Substitutions in a minibinder against a Legionella leucine-rich repeat protein

The starting design is a 69-residue minibinder that lays one strand along a strand of its target, a leucine-rich repeat-containing protein from Legionella pneumophila, and rests a helix on a target helix.

Target sequence: MITTEILNIKNELIKRINTCSTQSDSRLDLSSLDLDRLSIDGLIETMQKIPKSVTTLNLSDNGLYQLGTEHLAAALTRLPKASPRLI

Starting design: QRLVRAPIRVGPDGFTPILYFYDEDGRPARRVEFDLSRFRSRSPAAIARARAYAEELGRLVEEALRRRQ

In silico complex, binder last:
Amino acid sequence: MITTEILNIKNELIKRINTCSTQSDSRLDLSSLDLDRLSIDGLIETMQKIPKSVTTLNLSDNGLYQLGTEHLAAALTRLPKASPRLI
Amino acid sequence: QRLVRAPIRVGPDGFTPILYFYDEDGRPARRVEFDLSRFRSRSPAAIARARAYAEELGRLVEEALRRRQ
Repeated sequence: MITTEILNIKNELIKRINTCSTQSDSRLDLSSLDLDRLSIDGLIETMQKIPKSVTTLNLSDNGLYQLGTEHLAAALTRLPKASPRLI
Repeated sequence: QRLVRAPIRVGPDGFTPILYFYDEDGRPARRVEFDLSRFRSRSPAAIARARAYAEELGRLVEEALRRRQ
């Protein structure tokens, strides 16, 4: 069941991802978006949409440590391969 | 994917674990910052629990990357 809060989270994610893609930024800030409220499938879907240009992803302040380590690991392994760049 | 290692390091603020993905050449290919607090606690017990979580997460990510090869 999708709630208004989940829809608002997803809409904000889309906005930030699109802005990042349009500006070809290597940094994507997804901090403080209550991502811990997404289902694991929703989180995986989010990871798969992150542009390949992104080499620095900020997921801070989302309560993600409250997820099980197996669920979070599954999501993190779904990130698209980034282009090689200098540190 | 060509990512082969996923170590976790504590970031510059001392509270933000950073997951680094490395490619076949040993270069950092991607970094993911996540921290352990929405309402950050500085108690030693909370920090220890968060570090254990981050270390287990890194191990699981590395295992998953290995299995894909």

Binder Arg31 and Glu33 pair through their backbones with the target stretch from Thr55 to Ser60. On the binder helix, Tyr53, Leu57, Leu60 and Val61 cover a largely nonpolar target surface between Tyr65 and Thr77.

All structures and binding effects here are computed, and none has been tested by experiment. Each trial is compared with the parent sequence, the best design up to that point, and its substitutions are carried forward only where stated.

Trial 1. What does Arg31Met/Leu57Met do to binding?

Prediction: The pair is predicted to impair binding. Binder Met31 keeps the strand pairing and removes a positive charge near target Arg27. Binder Met57 still meets target Leu72, Ala73 and Leu76 but loses Thr69. Poorer helix packing may outweigh the relief of repulsion, though neither substitution is tested alone.

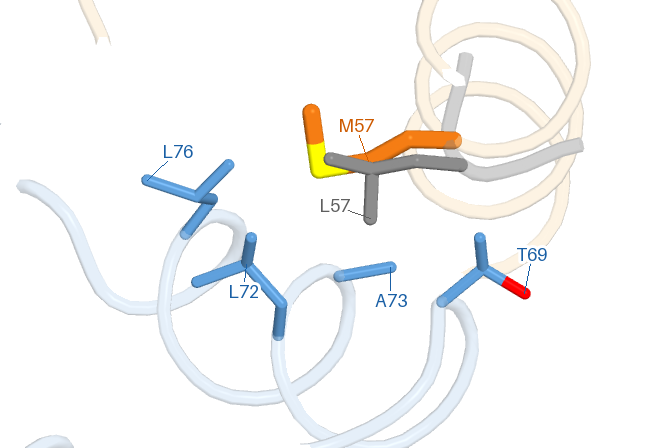
Leu57Met beside target Thr69, Leu72, Ala73 and Leu76, with the old side chain gray, the new one orange and target residues blue. Throughout, dashed lines are the polar contacts of just the one model drawn; the discussion ignores those that don't recur across predictions.

Trial 2. How does Glu33Tyr/Leu57Ser fare?

Prediction: Predicted binding is weaker. Binder Tyr33 retains the backbone hydrogen bonds and adds packing against target Thr56. Serine at binder position 57, however, only grazes the target helix and no longer reaches Leu76. The loss of leucine's nonpolar bulk is a plausible cause.

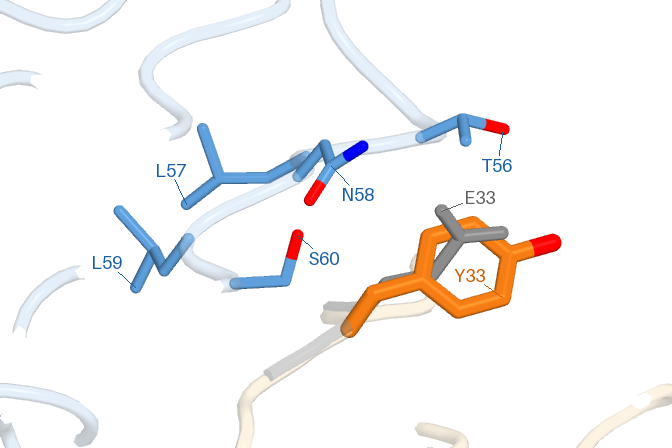
Glu33Tyr with target Thr56, Leu57, Asn58, Leu59 and Ser60.

Trial 3. What follows from Asp23Glu/Arg30Ser?

Prediction: Predicted binding is essentially unchanged. Binder loop position 23 has no lasting target contact either way. Binder Ser30 gives up arginine's hydrogen bonds to the target backbone at Pro51, Val54 and Pro80, along with its packing. The binder shifts, and new contacts, including its Phe21 against target Leu76, may compensate.

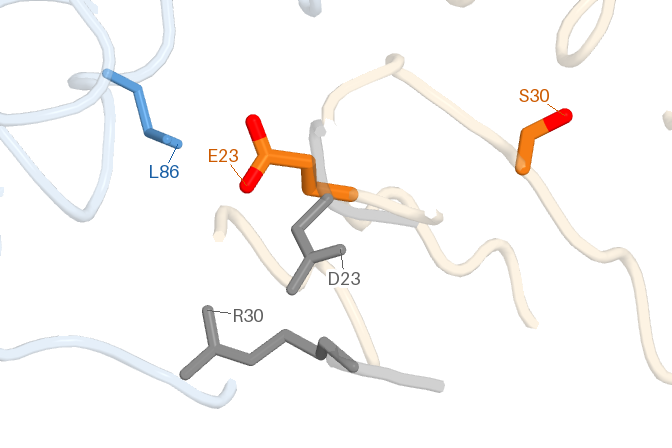
Arg30Ser and Asp23Glu with target Leu86, the old binder superimposed on the new pose.

Trial 4. What is the effect of Ala29Val?

Prediction: This variant is expected to be a stronger binder, and it becomes the parent sequence. Like alanine, valine only brushes target Thr55 and Ala82, so contacts do not explain the gain. Its branched side chain favors strands and may steady the binder's pairing strand.

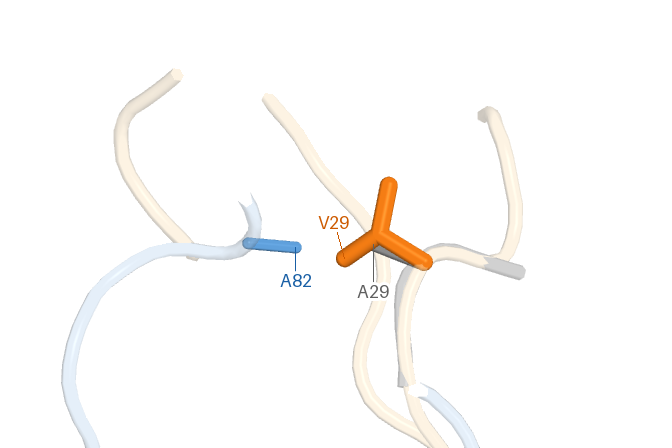
Ala29Val beside target Ala82.

Trial 5. How does Phe39Leu/Tyr53Leu/Val61Ala compare with the parent sequence?

Prediction: Predicted binding is greatly reduced, and the binder cannot be placed reliably. In the parent sequence, Tyr53 covers target Tyr65, Gly68, Thr69 and Leu72, Val61 meets target Ala73, Leu76 and Thr77, and Phe39 has no consistent partner. Shrinking two helix side chains together probably removes too much packing.

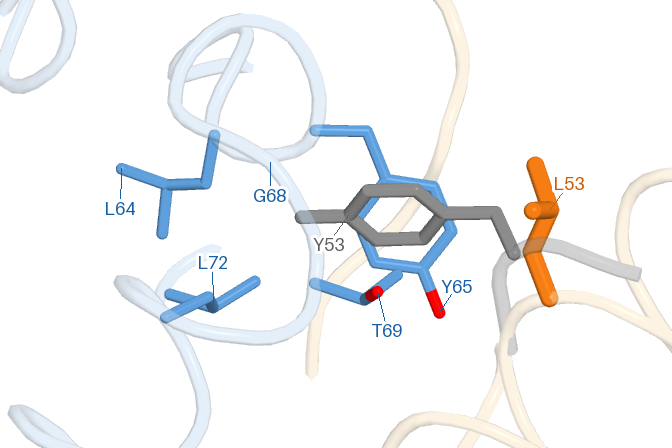
Tyr53Leu with target Leu64, Tyr65, Gly68, Thr69 and Leu72.

Trial 6. What happens with Leu19Gly?

Prediction: The substitution is predicted to impair binding. Leu19, on the binder's second strand, lightly touches target Leu76, and glycine loses that touch. With so little direct contact at stake, the cost may come from a more flexible, less well packed binder sheet.

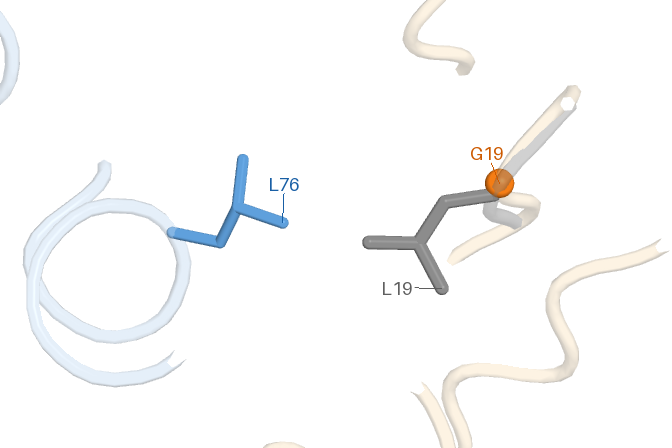
Leu19Gly beside target Leu76.

Trial 7. What does Glu33Arg/Leu57Tyr do?

Prediction: A weaker binder is expected. Binder Arg33 maintains the strand pairing, but Tyr57 keeps only target Thr69 and Leu72, losing Ala73 and Leu76. Nearby, binder Tyr53 comes away from target Tyr65 and Thr69, suggesting that the added ring disturbs the fit between the helices.

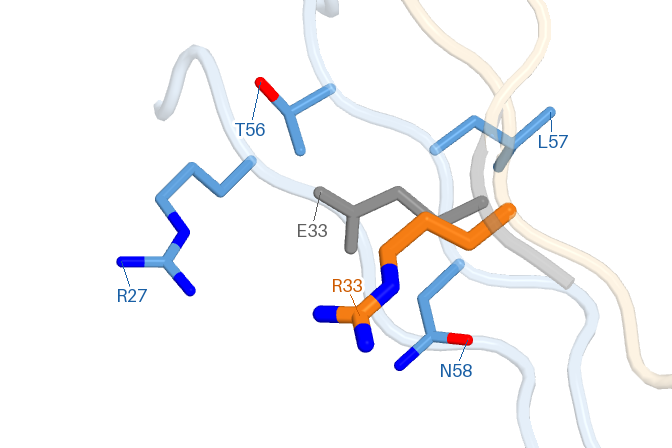
Glu33Arg with target Arg27, Thr56, Leu57 and Asn58.

Trial 8. How does binding respond to Arg2Tyr?

Prediction: Predicted binding stays about the same. Arg2, near the binder's amino terminus, has no stable partner, and tyrosine merely skims target Lys81 and Ala82. Binder Arg30 also loses its hydrogen bond to target Val54. The ring probably buries too little surface to matter.

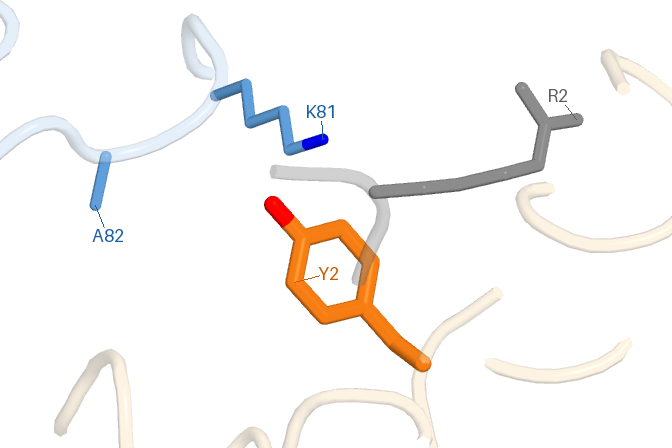
Arg2Tyr with target Lys81 and Ala82, the old binder superimposed on the new pose.

Trial 9. What comes of Glu33Tyr/Leu60Phe/Ala64Thr?

Prediction: Together they leave predicted binding roughly unchanged. Binder Tyr33 adds contact with target Thr56, and Thr64 sits against target Thr77 as alanine does. Binder Phe60 loses target Ala73, while Val61 loses target Leu76. These losses may be balanced by the strand contact and new hydrogen bonds to target Thr69 and Thr77.

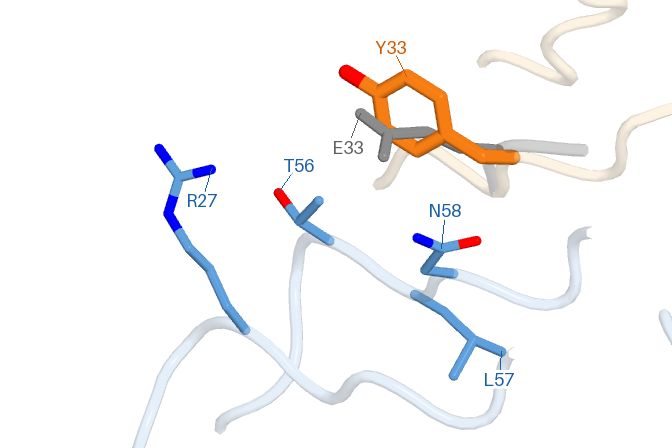
Glu33Tyr with target Arg27, Thr56, Leu57 and Asn58.

Trial 10. What is expected of Leu60Arg?

Prediction: Little change in binding is predicted. On the binder helix, arginine preserves leucine's packing against target Thr69, Glu70 and Ala73 and adds a hydrogen bond to Thr69. Its long hydrocarbon stem appears to stand in for leucine.

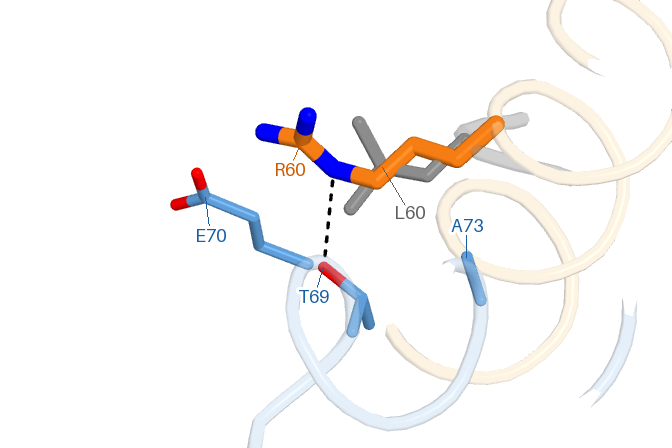
Leu60Arg with target Thr69, Glu70 and Ala73.

Trial 11. How does Phe39Tyr fare?

Prediction: Predicted binding is about level with that of the parent sequence. Neither ring at this binder loop position holds a steady contact with the target, so the added hydroxyl apparently finds no partner there.

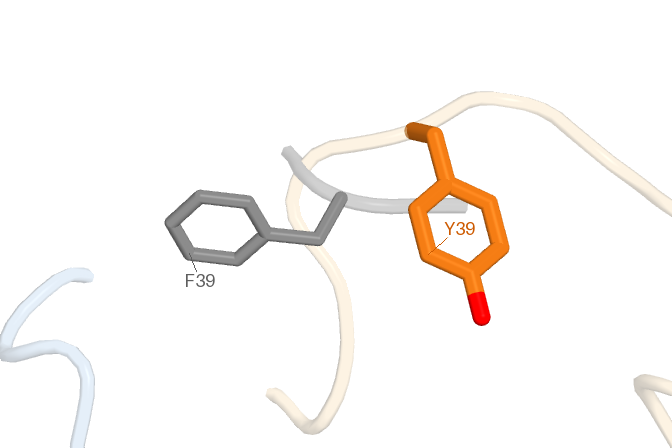
Phe39Tyr, the old binder superimposed on the new pose, with no target residue near enough to draw.

Trial 12. What is the effect of Tyr53Trp/Leu57Pro?

Prediction: The pair is predicted to impair binding severely, and no dependable bound arrangement emerges. The two original binder residues together cover target residues from Tyr65 to Leu76. Proline lacks the backbone amide hydrogen a helix needs, making it the likelier cause, although this trial cannot separate the two.

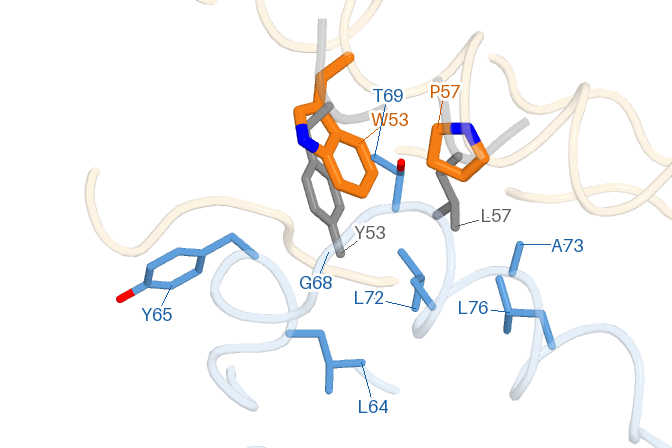
Tyr53Trp and Leu57Pro with target Leu64, Tyr65, Gly68, Thr69, Leu72, Ala73 and Leu76.

Trial 13. What follows from Arg30Asp/Arg31Leu/Arg68Thr?

Prediction: This is expected to be a far weaker binder, with its position on the target uncertain. In the parent sequence, Arg30 hydrogen-bonds to the backbone of target Val54 and Pro80, Arg68 to that of target Thr77, and Arg31 lies against target Thr56. Shorter side chains may lack the reach, and aspartate cannot donate such bonds, but the individual costs are unknown.

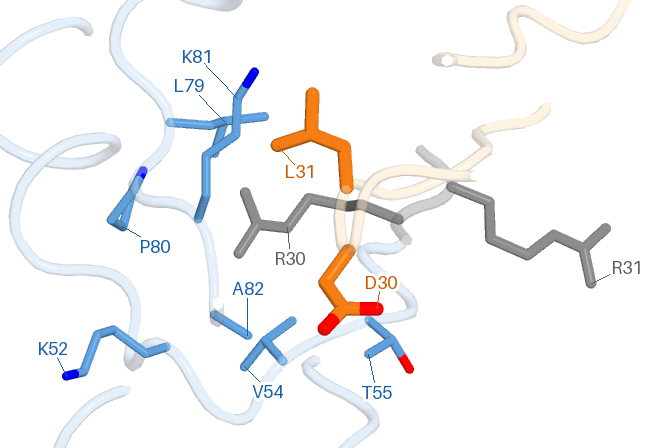
Arg30Asp and Arg31Leu with target Lys52, Val54, Thr55, Leu79, Pro80, Lys81 and Ala82.

Trial 14. What does Leu60Phe do alone?

Prediction: Predicted binding is reduced. The ring keeps target Thr69 and Glu70 but loses Ala73, which both leucine and arginine reach. That loss seems to outweigh a new hydrogen bond from binder Glu56 to target Thr69. The accompanying substitutions in trial 9 probably offset this cost.

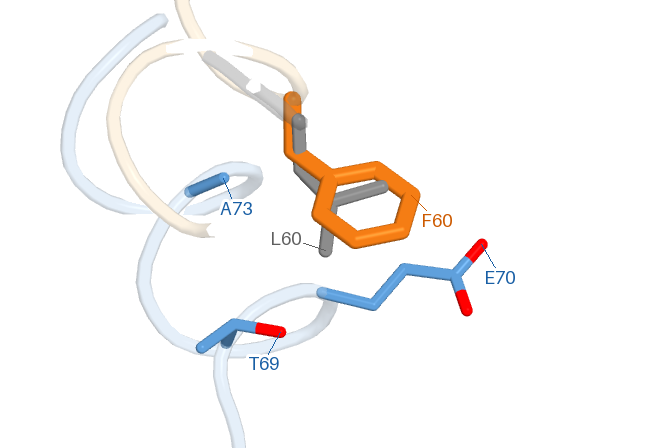
Leu60Phe with target Thr69, Glu70 and Ala73.

Trial 15. How does Phe39Trp/Tyr53Asp/Leu57Gln compare?

Prediction: The variant is expected to be a weaker binder. Binder Trp39 gains no lasting contact, Asp53 loses all of tyrosine's packing, and Gln57 only just reaches target Thr69. Polar side chains seem poorly suited to this nonpolar patch, even though binder Leu65 now meets target Ala73 and Leu76.

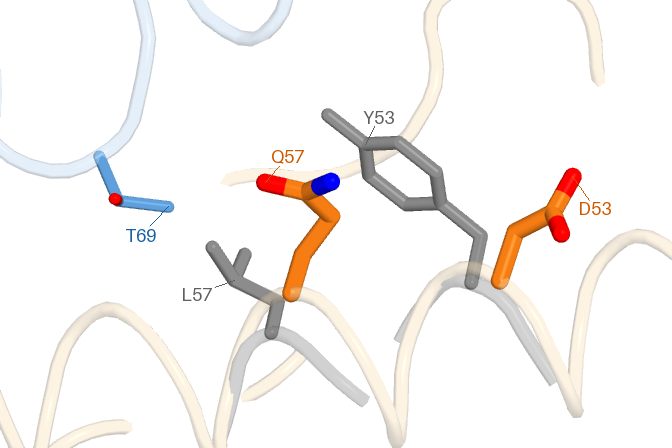
Tyr53Asp and Leu57Gln with target Thr69, the old binder superimposed on the new pose.

Trial 16. What happens with Gln1Ser/Arg31Phe?

Prediction: Predicted binding is weaker. Either residue at binder position 1 only brushes target Lys81. Binder Phe31 keeps the backbone pairing and removes the charge near target Arg27, but loses packing against target Thr56, while binder Phe34 loses target Leu59. Looser packing along the strand may be responsible.

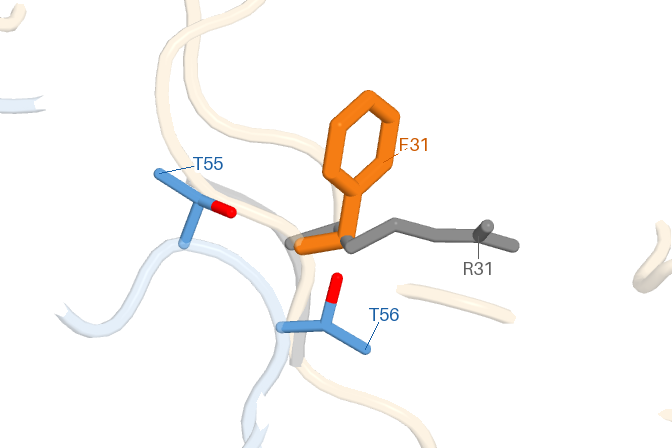
Arg31Phe with target Thr55 and Thr56.

Trial 17. What comes of Pro7Ala/Tyr53Trp?

Prediction: The pair is predicted to improve binding greatly, and both substitutions enter the parent sequence. Binder Trp53 lies against target Tyr65, Thr69 and Leu72, without tyrosine's Gly68 contact. Elsewhere, binder Glu33 gains a salt bridge to target Arg27, Phe39 meets target Gln66, and the Ala50 backbone hydrogen-bonds to target Tyr65. Binder position 7 has no steady contact before or after. The larger ring may seat the helix better, and removing proline may regularize the first strand, but neither effect is isolated.

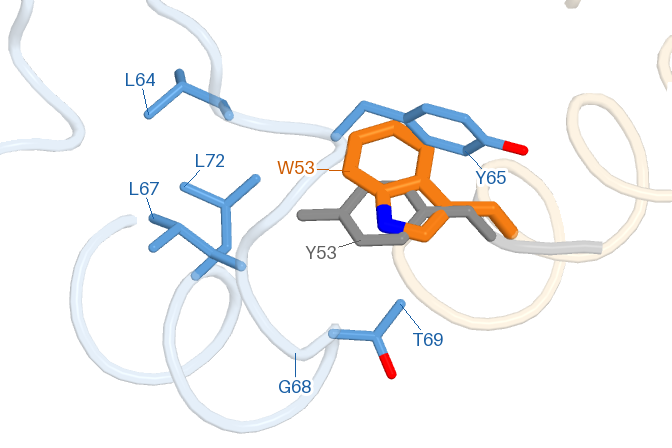
Tyr53Trp with target Leu64, Tyr65, Leu67, Gly68, Thr69 and Leu72.

Trial 18. What is expected of Arg30Val/Glu33Val/Phe34Gln?

Prediction: Predicted binding is much weaker. Binder Val30 loses the hydrogen bonds to target Val54 and Pro80, and Val33 loses the salt bridge to target Arg27. Binder Gln34 makes only glancing contacts where phenylalanine packs against target Leu59, Leu64 and Leu76. These polar and nonpolar losses probably add up.

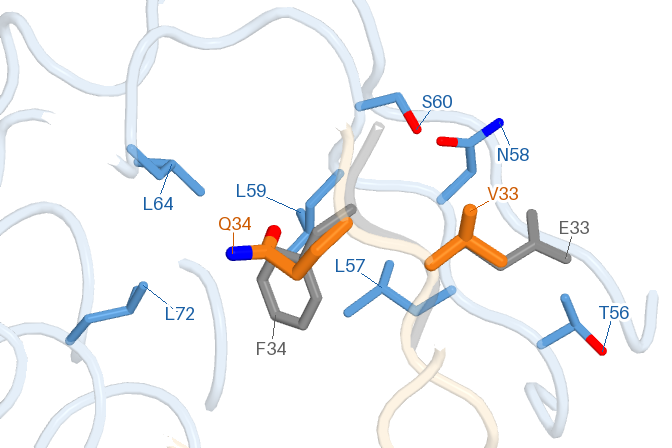
Glu33Val and Phe34Gln with target Thr56, Leu57, Asn58, Leu59, Ser60, Leu64 and Leu72.

Trial 19. What does Leu3Met/Phe34Leu/Val61Thr do?

Prediction: Predicted binding is improved, and all three substitutions are kept. Binder Met3 settles against target Leu79, which leucine only grazes. Binder Leu34 retains target Leu59 but loses Leu64 and Leu76, and Thr61 touches the target helix more lightly than valine. Meanwhile, binder Leu19 closes on target Leu76 and Ser37 hydrogen-bonds to target Asp61. The gains appear to outweigh the losses, though no single substitution can be credited.

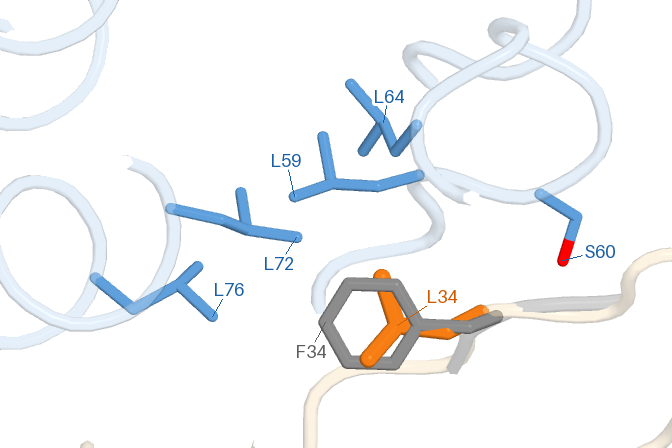
Phe34Leu with target Leu59, Ser60, Leu64, Leu72 and Leu76.

The best design overall carries Leu3Met/Pro7Ala/Ala29Val/Phe34Leu/Tyr53Trp/Val61Thr. Its interface is modeled with confidence, and it is expected to be a far stronger binder than the starting design.

Final design: QRMVRAAIRVGPDGFTPILYFYDEDGRPVRRVELDLSRFRSRSPAAIARARAWAEELGRLTEEALRRRQ

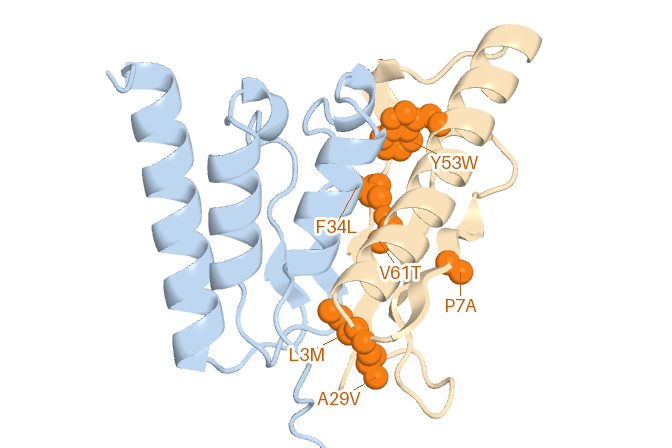
The final complex, with the target pale blue, the binder pale orange and side chains that differ from the start as orange spheres.

Against this target, the predictions favor a binder strand whose positions 31 and 33 pair with the target backbone from Thr55 to Ser60. Around that pairing they favor valine at 29, glutamate at 33 opposite target Arg27, and a nonpolar residue at 34 against target Leu59. Binder Arg30 supplies hydrogen bonds to the target backbone, although one serine variant manages without them in a shifted pose.

On the binder helix, the predictions favor a large aromatic residue at 53 against target Tyr65, Thr69 and Leu72, leucine at 57 against target Leu72, Ala73 and Leu76, and leucine or arginine over phenylalanine at 60. Every variant replacing binder Leu57 or Arg31 has weaker predicted binding, though each also carries other substitutions. The results argue against glycine at binder position 19, proline within the helix, and small or polar side chains at 53 and 57.